A methionine sits on a helix of this target, a nuclear transport factor 2 family protein from Actinomycetota, offering a flexible, oily side chain among acidic neighbors. The starting nanobody gathers a phenylalanine, an isoleucine, an alanine and a tyrosine around it.

The target sequence is: MAKEHPNVMIAREGFEAFEKGDMGWMDEHLSDDVVWHVGGNSKWAGAYEGKAKVLDMFVRQTQAMGSSPDVDIHDILGNDEHVVTLGTARATGPDGSSAEWKYVQVFHIKDGKAVEVWGMAENDAAVDPFLDRLPG

The starting nanobody is: QVQLQESGGGLVQAGGSLRLSCAASGRTDGITIMAWFRQTPGKEREFVAAITWDGGVALYADSVKGRLTISRGNAKNTVSLQMNVLKPDDTAVYYCAAYVEEDGRLDKYWGQGTQVTVSS

The predicted pose of the binder on its target:
């Protein structure tokens, strides 16, 4: 049977690491010049330019939630340049609030490293208020 | 340009504790994150914990949450890893890492490692 595309495997590993709070995937698989787009209109939304800013945002946001989100992957599709992930995420904040949202995450990958990432929710209203309540 | 020196490793029985320390020297002005990784023979280094330099915000791998604590050390430019309730699976060489931002790049520096051995 054919194996998954290498870039799909990289992205799958990324979601596994994300659920575990594991910075190692980002350290290994983000380019130094990566741009990471957080969608929606929360205080976290916007473009994070450069691996240093992305790592800092990841560490702070994960700590602000107190735990890593639970991510159910519906499908991961990709080729030599892009990977698209479809799924549902669930998160609980330190104040006991929670959110569940359908998401699309797109990776532009060159030579095994993400050079640009877009994270988008199906419905920003399902997640933005939760993100705005996080400390930090 | 940044040198890292780990200390505090050793042999301990399962259920015991160790405190690792990492001192950074050289051009430390650009440090943004300090981290601990560990490696067993034949495997790639795996993430253990990280701490932001300016805010002291810590992140942990799930396998170590609740047992290991990363913190800024008492001495200047030092981080510590308090390791409690150690298991044989925690046996590894532990490496300190520093992430340093210079001229729009993020450079990573490694220490030489310190051995932690947990006996059953």
């Amino acid at each position: 049977m054919a194996k998954e595309h290498p870039n799909v495997m990289i992205a799958r590993e990324g979601f596994e690491a994300f659920e575990k709070g594991d910075m190692g995937w980002m350290d290994e698989h983000l380019s130094d010049d990566v741009v990471w787009h957080v969608g929606g209109n929360s205080k976290w939304a916007g473009a994070y330019e450069g691996k240093a800013k992305v790592l800092d945002m990841f560490v702070r946001q994960t700590q602000a939630m107190g735990s890593s989100p639970d991510v159910d992957i519906h499908d991961i599709l990709g080729n030599d340049e892009h990977v698209v992930t479809l799924g549902t995420a669930r998160a609980t904040g330190p104040d006991g609030s929670s959110a569940e949202w359908k998401y699309v995450q797109v990776f532009h990958i060159k030579d095994g490293k993400a050079v640009e990432v877009w994270g988008m929710a199906e419905n920003d209203a399902a997640v933005d208020p939760f993100l705005d309540r996080l400390p930090g | 340009q940044v040198q890292l020196q780990e200390s505090g490793g050793g042999l301990v029985q399962a259920g015991g504790s160790l405190r690792l320390s990492c001192a950074a020297s050289g051009r430390t002005d650009g440090i943004t994150i300090m981290a601990w990784f560990r490696q067993t023979p034949g495997k790639e280094r795996e993430f253990v914990a990280a701490i932001t330099w300016d805010g002291g915000v810590a992140l942990y791998a799930d396998s170590v949450k609740g047992r290991l604590t990363i913190s800024r050390g008492n001495a200047k430019n030092t981080v510590s890893l308090q390791m409690n309730v150690l298991k044989p699976d925690d046996t590894a060489v532990y490496y300190c890492a520093a992430y340093v931002e210079e001229d729009g790049r993020l450079d990573k520096y490694w220490g030489q490692g310190t051995q932690v051995t947990v006996s059953s």

All structures and outcomes here are predicted by a model, and none has been measured. Numbering runs sequentially along each chain, with no antibody scheme, which makes the methionine target M23. Each variant mutates the running best nanobody and is compared with it.

## Valine at 33

What does I33->V do in CDR1? It is predicted to be severely damaging. The binder's I33 rests against target M23 and L55, and with valine the model finds no reliable pose. The shorter side chain may fail to reach that hydrophobic patch, and the starting design stays.

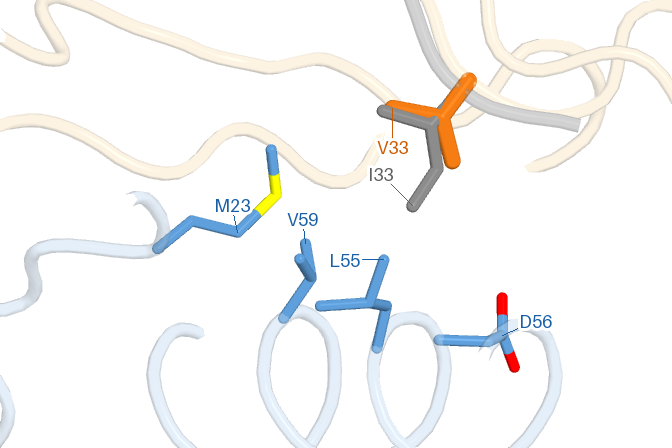
I33->V is overlaid on the earlier pose, with the old side chain gray, the new one orange, and target M23, L55, D56 and V59 blue. Throughout, dashed lines are the polar contacts of just the one model drawn; some don't hold up in repeat predictions, and the text doesn't count them.

## Serine at 57

How does V57->S fare in CDR2? Predicted affinity is higher, making this the running best. Serine keeps valine's contacts with target R60 and Q63 and adds target V59, while the backbone of binder A58 gains a hydrogen bond to Q63. A smaller side chain probably lets the loop settle closer to the helix.

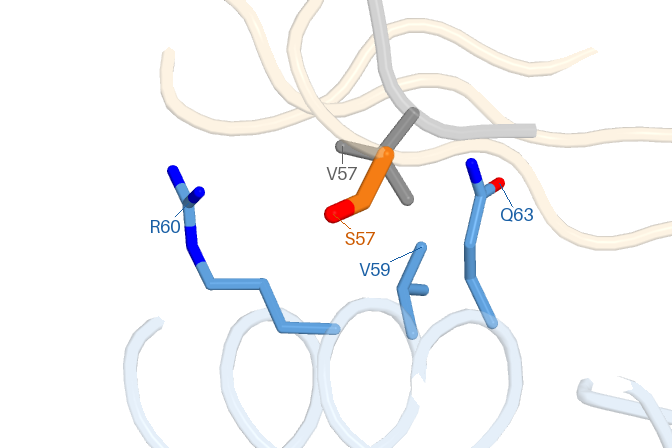
V57->S is shown beside target V59, R60 and Q63.

## Leucine at 57

What about S57->L? Predicted affinity is far lower, so serine stays. Where serine lies against target V59, R60 and Q63, leucine yields no dependable complex, which suggests there is little spare room.

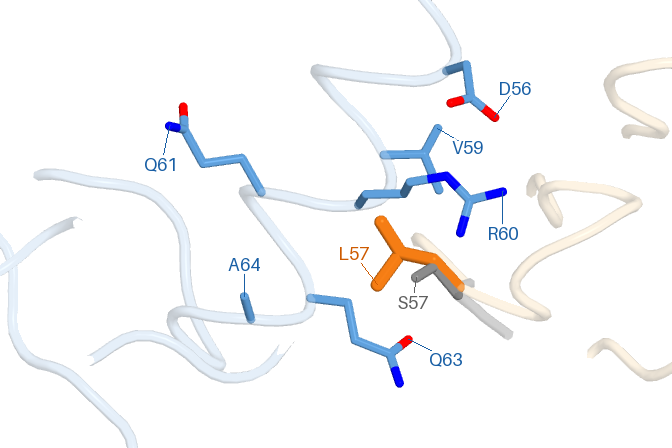
S57->L is overlaid on the earlier pose near target V59, R60 and Q63.

## Valine at 52, arginine at 106

What happens with T52->V/L106->R? The pair is predicted to be advantageous and is carried forward. Binder V52 retains threonine's contacts with target V59 and R60 and adds target D56. In CDR3, position 106 leaves target K51 and A52 for G50 and D33, forming a salt bridge with the aspartate. That charge pairing is a plausible cause, though this variant alone cannot separate the mutations.

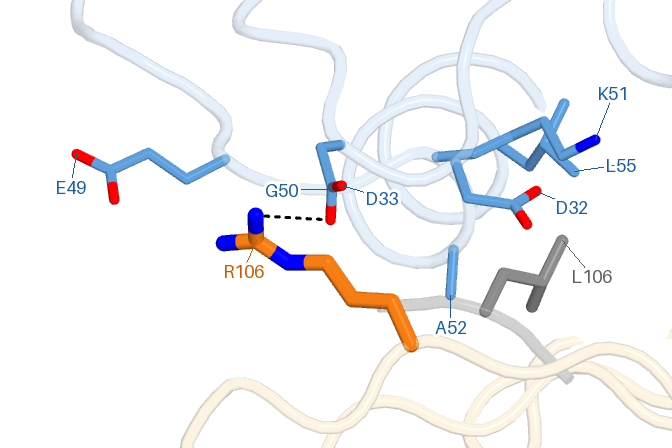
L106->R is shown with target D33, G50, K51 and A52.

## Phenylalanine at 59, isoleucine at 99

How does the interface respond to L59->F/Y99->I? Predicted affinity is much lower, no convincing pose emerges, and both mutations are dropped. In the running best, binder L59 touches target G21, V59 and T62, while binder Y99 lies against target M23 and L55 and hydrogen-bonds to D27. Isoleucine cannot make that bond and phenylalanine may crowd its site, so either could be responsible.

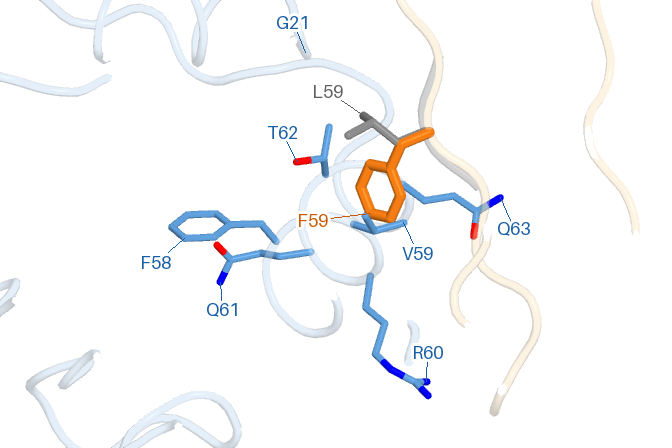
L59->F is overlaid on the earlier pose among target G21, F58, V59 and T62.

## Leucine at 32, glutamate at 59

What follows from T32->L/L59->E? This variant is predicted to be strongly damaging and is set aside. Binder position 32 keeps target A52 but trades D56 for K53. Glutamate at 59 keeps target G21 and V59 but loses T62, and binder F37 comes away from target M23. New hydrogen bonds to the target backbone appear elsewhere, but a charge on a largely nonpolar patch may cost more than they return.

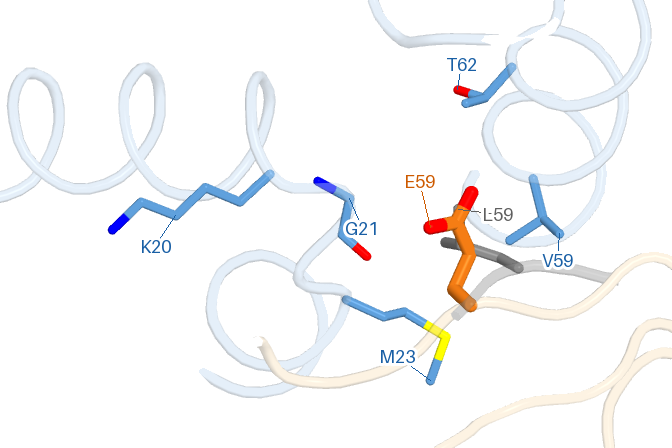
L59->E appears with target G21, M23, V59 and T62.

## Aspartate at 55

What does G55->D change? Predicted affinity is higher, and the mutation joins the running best. Glycine has no lasting target contact, whereas aspartate forms a salt bridge with target R60. Neighboring binder D54 also regains its own bridge to R60, so charge complementarity likely explains the gain.

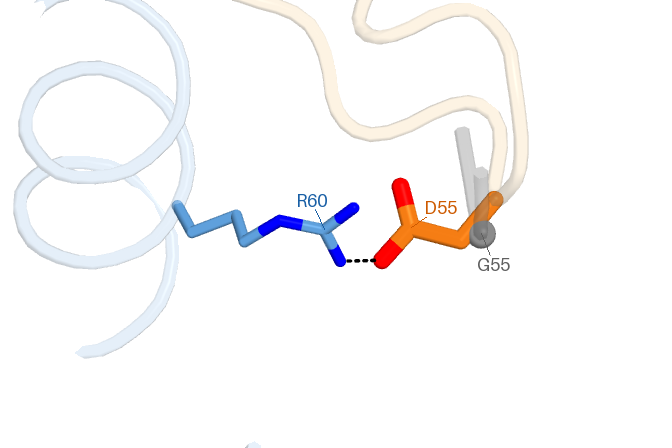
G55->D is shown with target R60.

## Serine at 33, threonine at 55

Where does I33->S/D55->T lead? It gives far lower predicted affinity and is discarded. With no trustworthy pose, only the old contacts offer clues: serine removes hydrophobic bulk beside target L55 and D56, and threonine removes a charge paired with target R60.

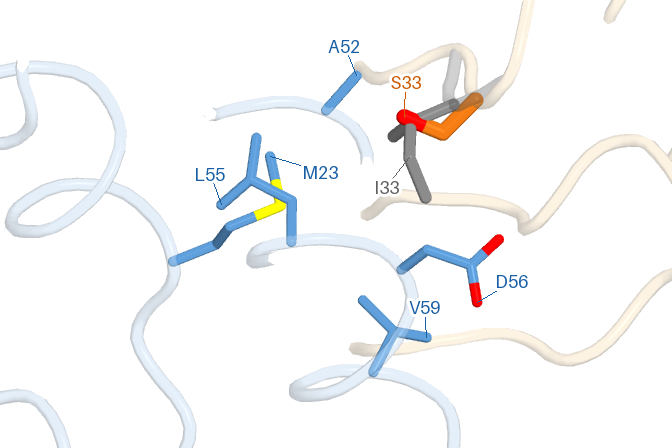
I33->S is overlaid on the earlier pose near target M23, L55, D56 and V59.

## Threonine at 52, leucine at 106

What if V52->T/R106->L restores two starting residues? The reversal is predicted to be damaging, and the running best stands. Threonine touches the same target residues as valine, D56, V59 and R60. Leucine returns to target K51 and A52, giving up the salt bridge with target D33, and binder T32 loses its contacts too. The missing bridge is a reasonable suspect, although both mutations could contribute.

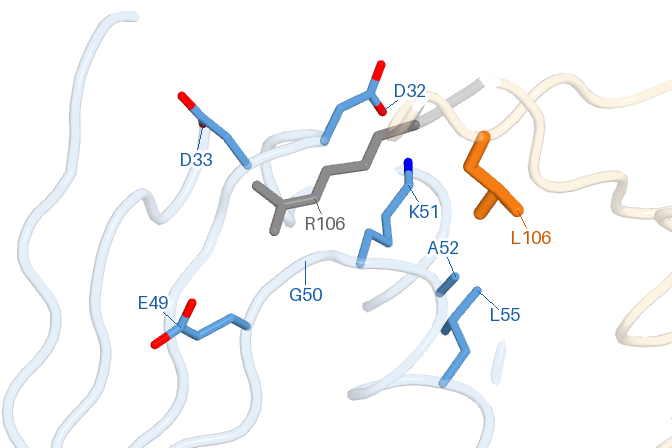
R106->L is drawn with target D32, D33, G50, K51 and A52.

## Tyrosine at 32, valine at 57

How does T32->Y/S57->V compare? Predicted affinity is lower, so neither is kept. Tyrosine holds target A52 but loses D56. Valine presses on target R60 and Q63, which serine only grazes in the running best, yet binder F37 loses target M23 and D27. Closer contact in one place may unsettle the fit in another.

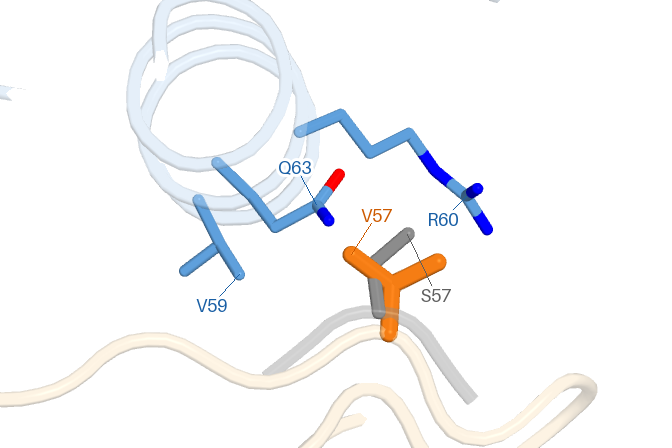
S57->V appears beside target V59, R60 and Q63.

## Valine at 59

What does L59->V do alone? It is predicted to be damaging, and leucine remains. Both side chains touch target G21, F58, V59 and T62, so the local contacts do not explain the result. Farther away, binder T32 loses target A52 and D56, and binder E44 nears the like-charged target E28, perhaps reflecting a shift of the whole nanobody.

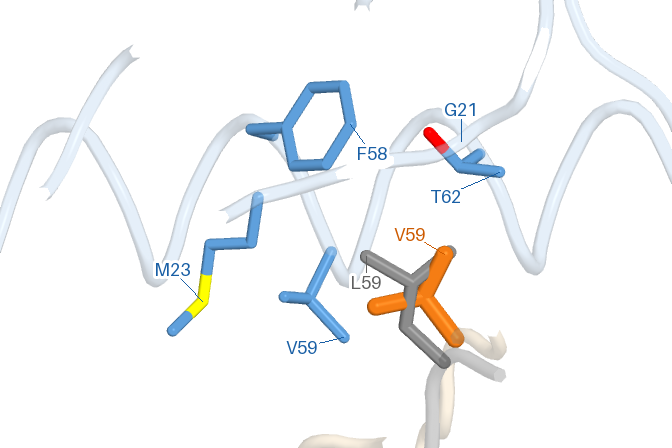
L59->V is shown among target G21, F58, V59 and T62.

## Leucine at 33, glycine at 57

And I33->L/S57->G? The pair has lower predicted affinity and is left behind. Leucine keeps target L55 but exchanges D56 for M23. Glycine, like the serine it replaces, only brushes the helix, and the backbone hydrogen bond from binder A58 to target Q63 disappears. Either altered shape at 33 or a more flexible CDR2 could account for the decline.

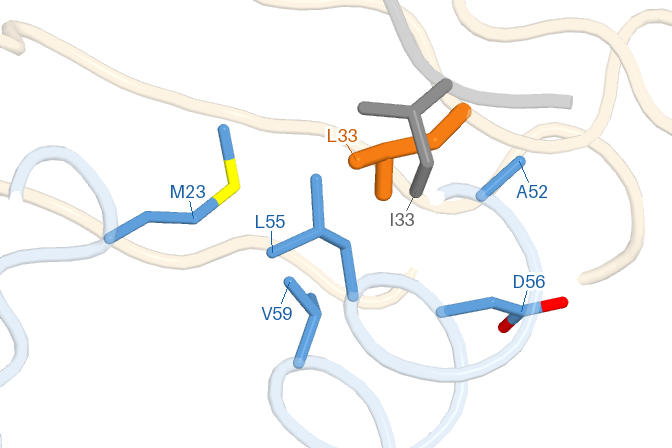
I33->L is drawn with target M23, L55, D56 and V59.

## Threonine at 52, glycine at 55

What comes of V52->T/D55->G? It is predicted to be advantageous and becomes the running best. Threonine keeps target V59 and R60 while losing D56, and glycine gives up a salt bridge with R60. Meanwhile, binder I33 and S57 both settle against target V59. Better seating on this hydrophobic residue may outweigh the lost bridge, especially as binder D54 still pairs with R60.

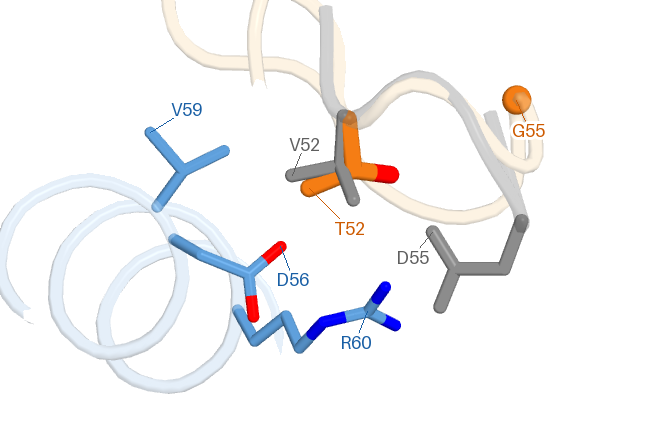
V52->T/D55->G is shown with target D56, V59 and R60.

## Threonine at 57

What difference does S57->T make? Predicted affinity is lower, and serine is retained. Both residues contact target V59, R60 and Q63, so no lost partner explains it. Threonine's extra methyl group may be awkward in a tight space, consistent with the valine and leucine variants.

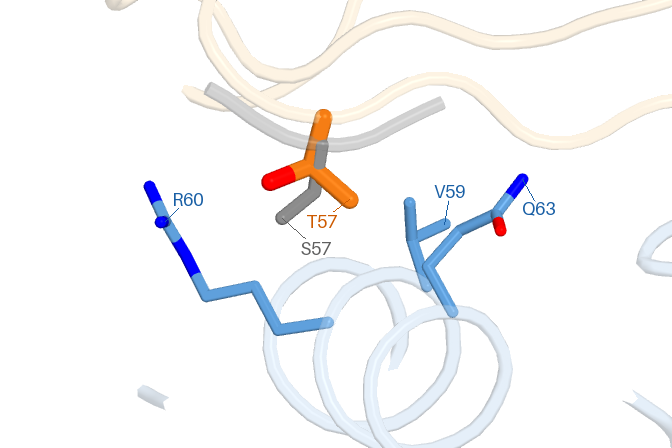
S57->T is drawn beside target V59, R60 and Q63.

## Valine at 33, lysine at 99

How does I33->V/Y99->K turn out? It is predicted to be highly damaging, gives no reliable pose, and is not kept. Valine shortens a side chain touching target L55, D56 and V59. Lysine removes the ring lying against target M23, A52 and L55, along with the hydroxyl bonded to D27. Since I33->V alone is already very costly in the starting design, lysine's share is unclear.

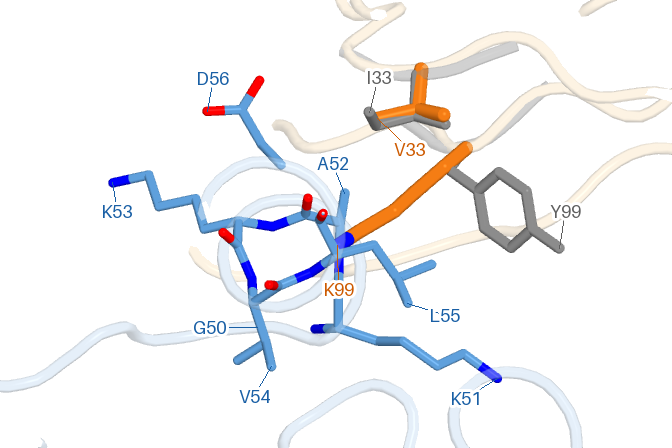
I33->V/Y99->K is overlaid on the earlier pose near target A52, L55 and D56.

## Aspartate at 52

What is the effect of T52->D? Predicted affinity is far lower, with no credible pose, so threonine stays. It sits against target V59 and R60. Although aspartate might pair with the arginine, burying a charge against valine, close to the acidic target D56, is probably unfavorable.

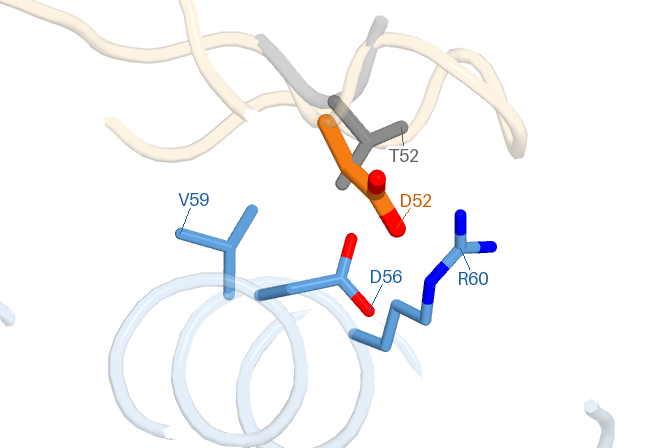
T52->D is overlaid on the earlier pose beside target D56, V59 and R60.

## What this target wants

The overall best design is: QVQLQESGGGLVQAGGSLRLSCAASGRTDGITIMAWFRQTPGKEREFVAAITWDGGSALYADSVKGRLTISRGNAKNTVSLQMNVLKPDDTAVYYCAAYVEEDGRRDKYWGQGTQVTVSS

It differs from the start by V57->S/L106->R, with much higher predicted affinity and a confidently modelled interface.

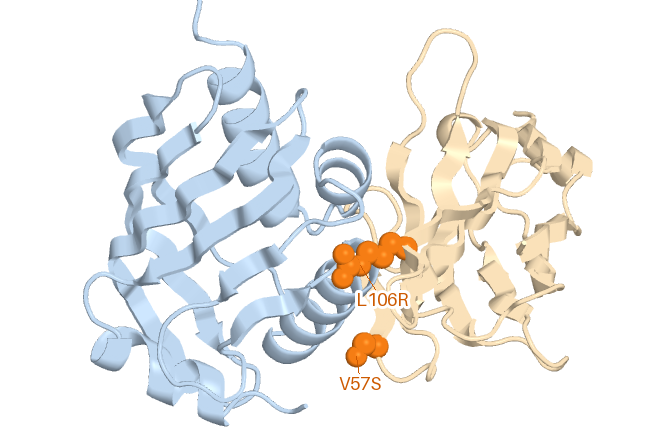
The whole final complex shows the target in pale blue, the binder in pale orange, and the side chains changed by V57->S/L106->R as orange spheres.

The predictions favor a hydrophobic center over target M23, L55 and V59. Binder F37, F47, A50 and Y99 surround the methionine, isoleucine at binder 33 spans target L55 and V59, and leucine at binder 59 covers target G21, F58, V59 and T62. Shortening either aliphatic residue to valine lowers predicted affinity. Tyrosine at 99 also looks worth keeping, though it is only changed alongside other mutations.

In CDR2, the models prefer small, neutral side chains against the helix: serine at 57 and threonine at 52, where valine is also workable. They disfavor the larger residues tried at 57 and a negative charge at 52.

Charge appears best placed around that center, with binder D54 meeting target R60, binder K108 meeting target D27, and binder R106 meeting target D33. An extra aspartate at binder 55 helps in one background but is dispensable. Overall, the predictions favor salt bridges at the rim, provided the hydrophobic center keeps its close fit.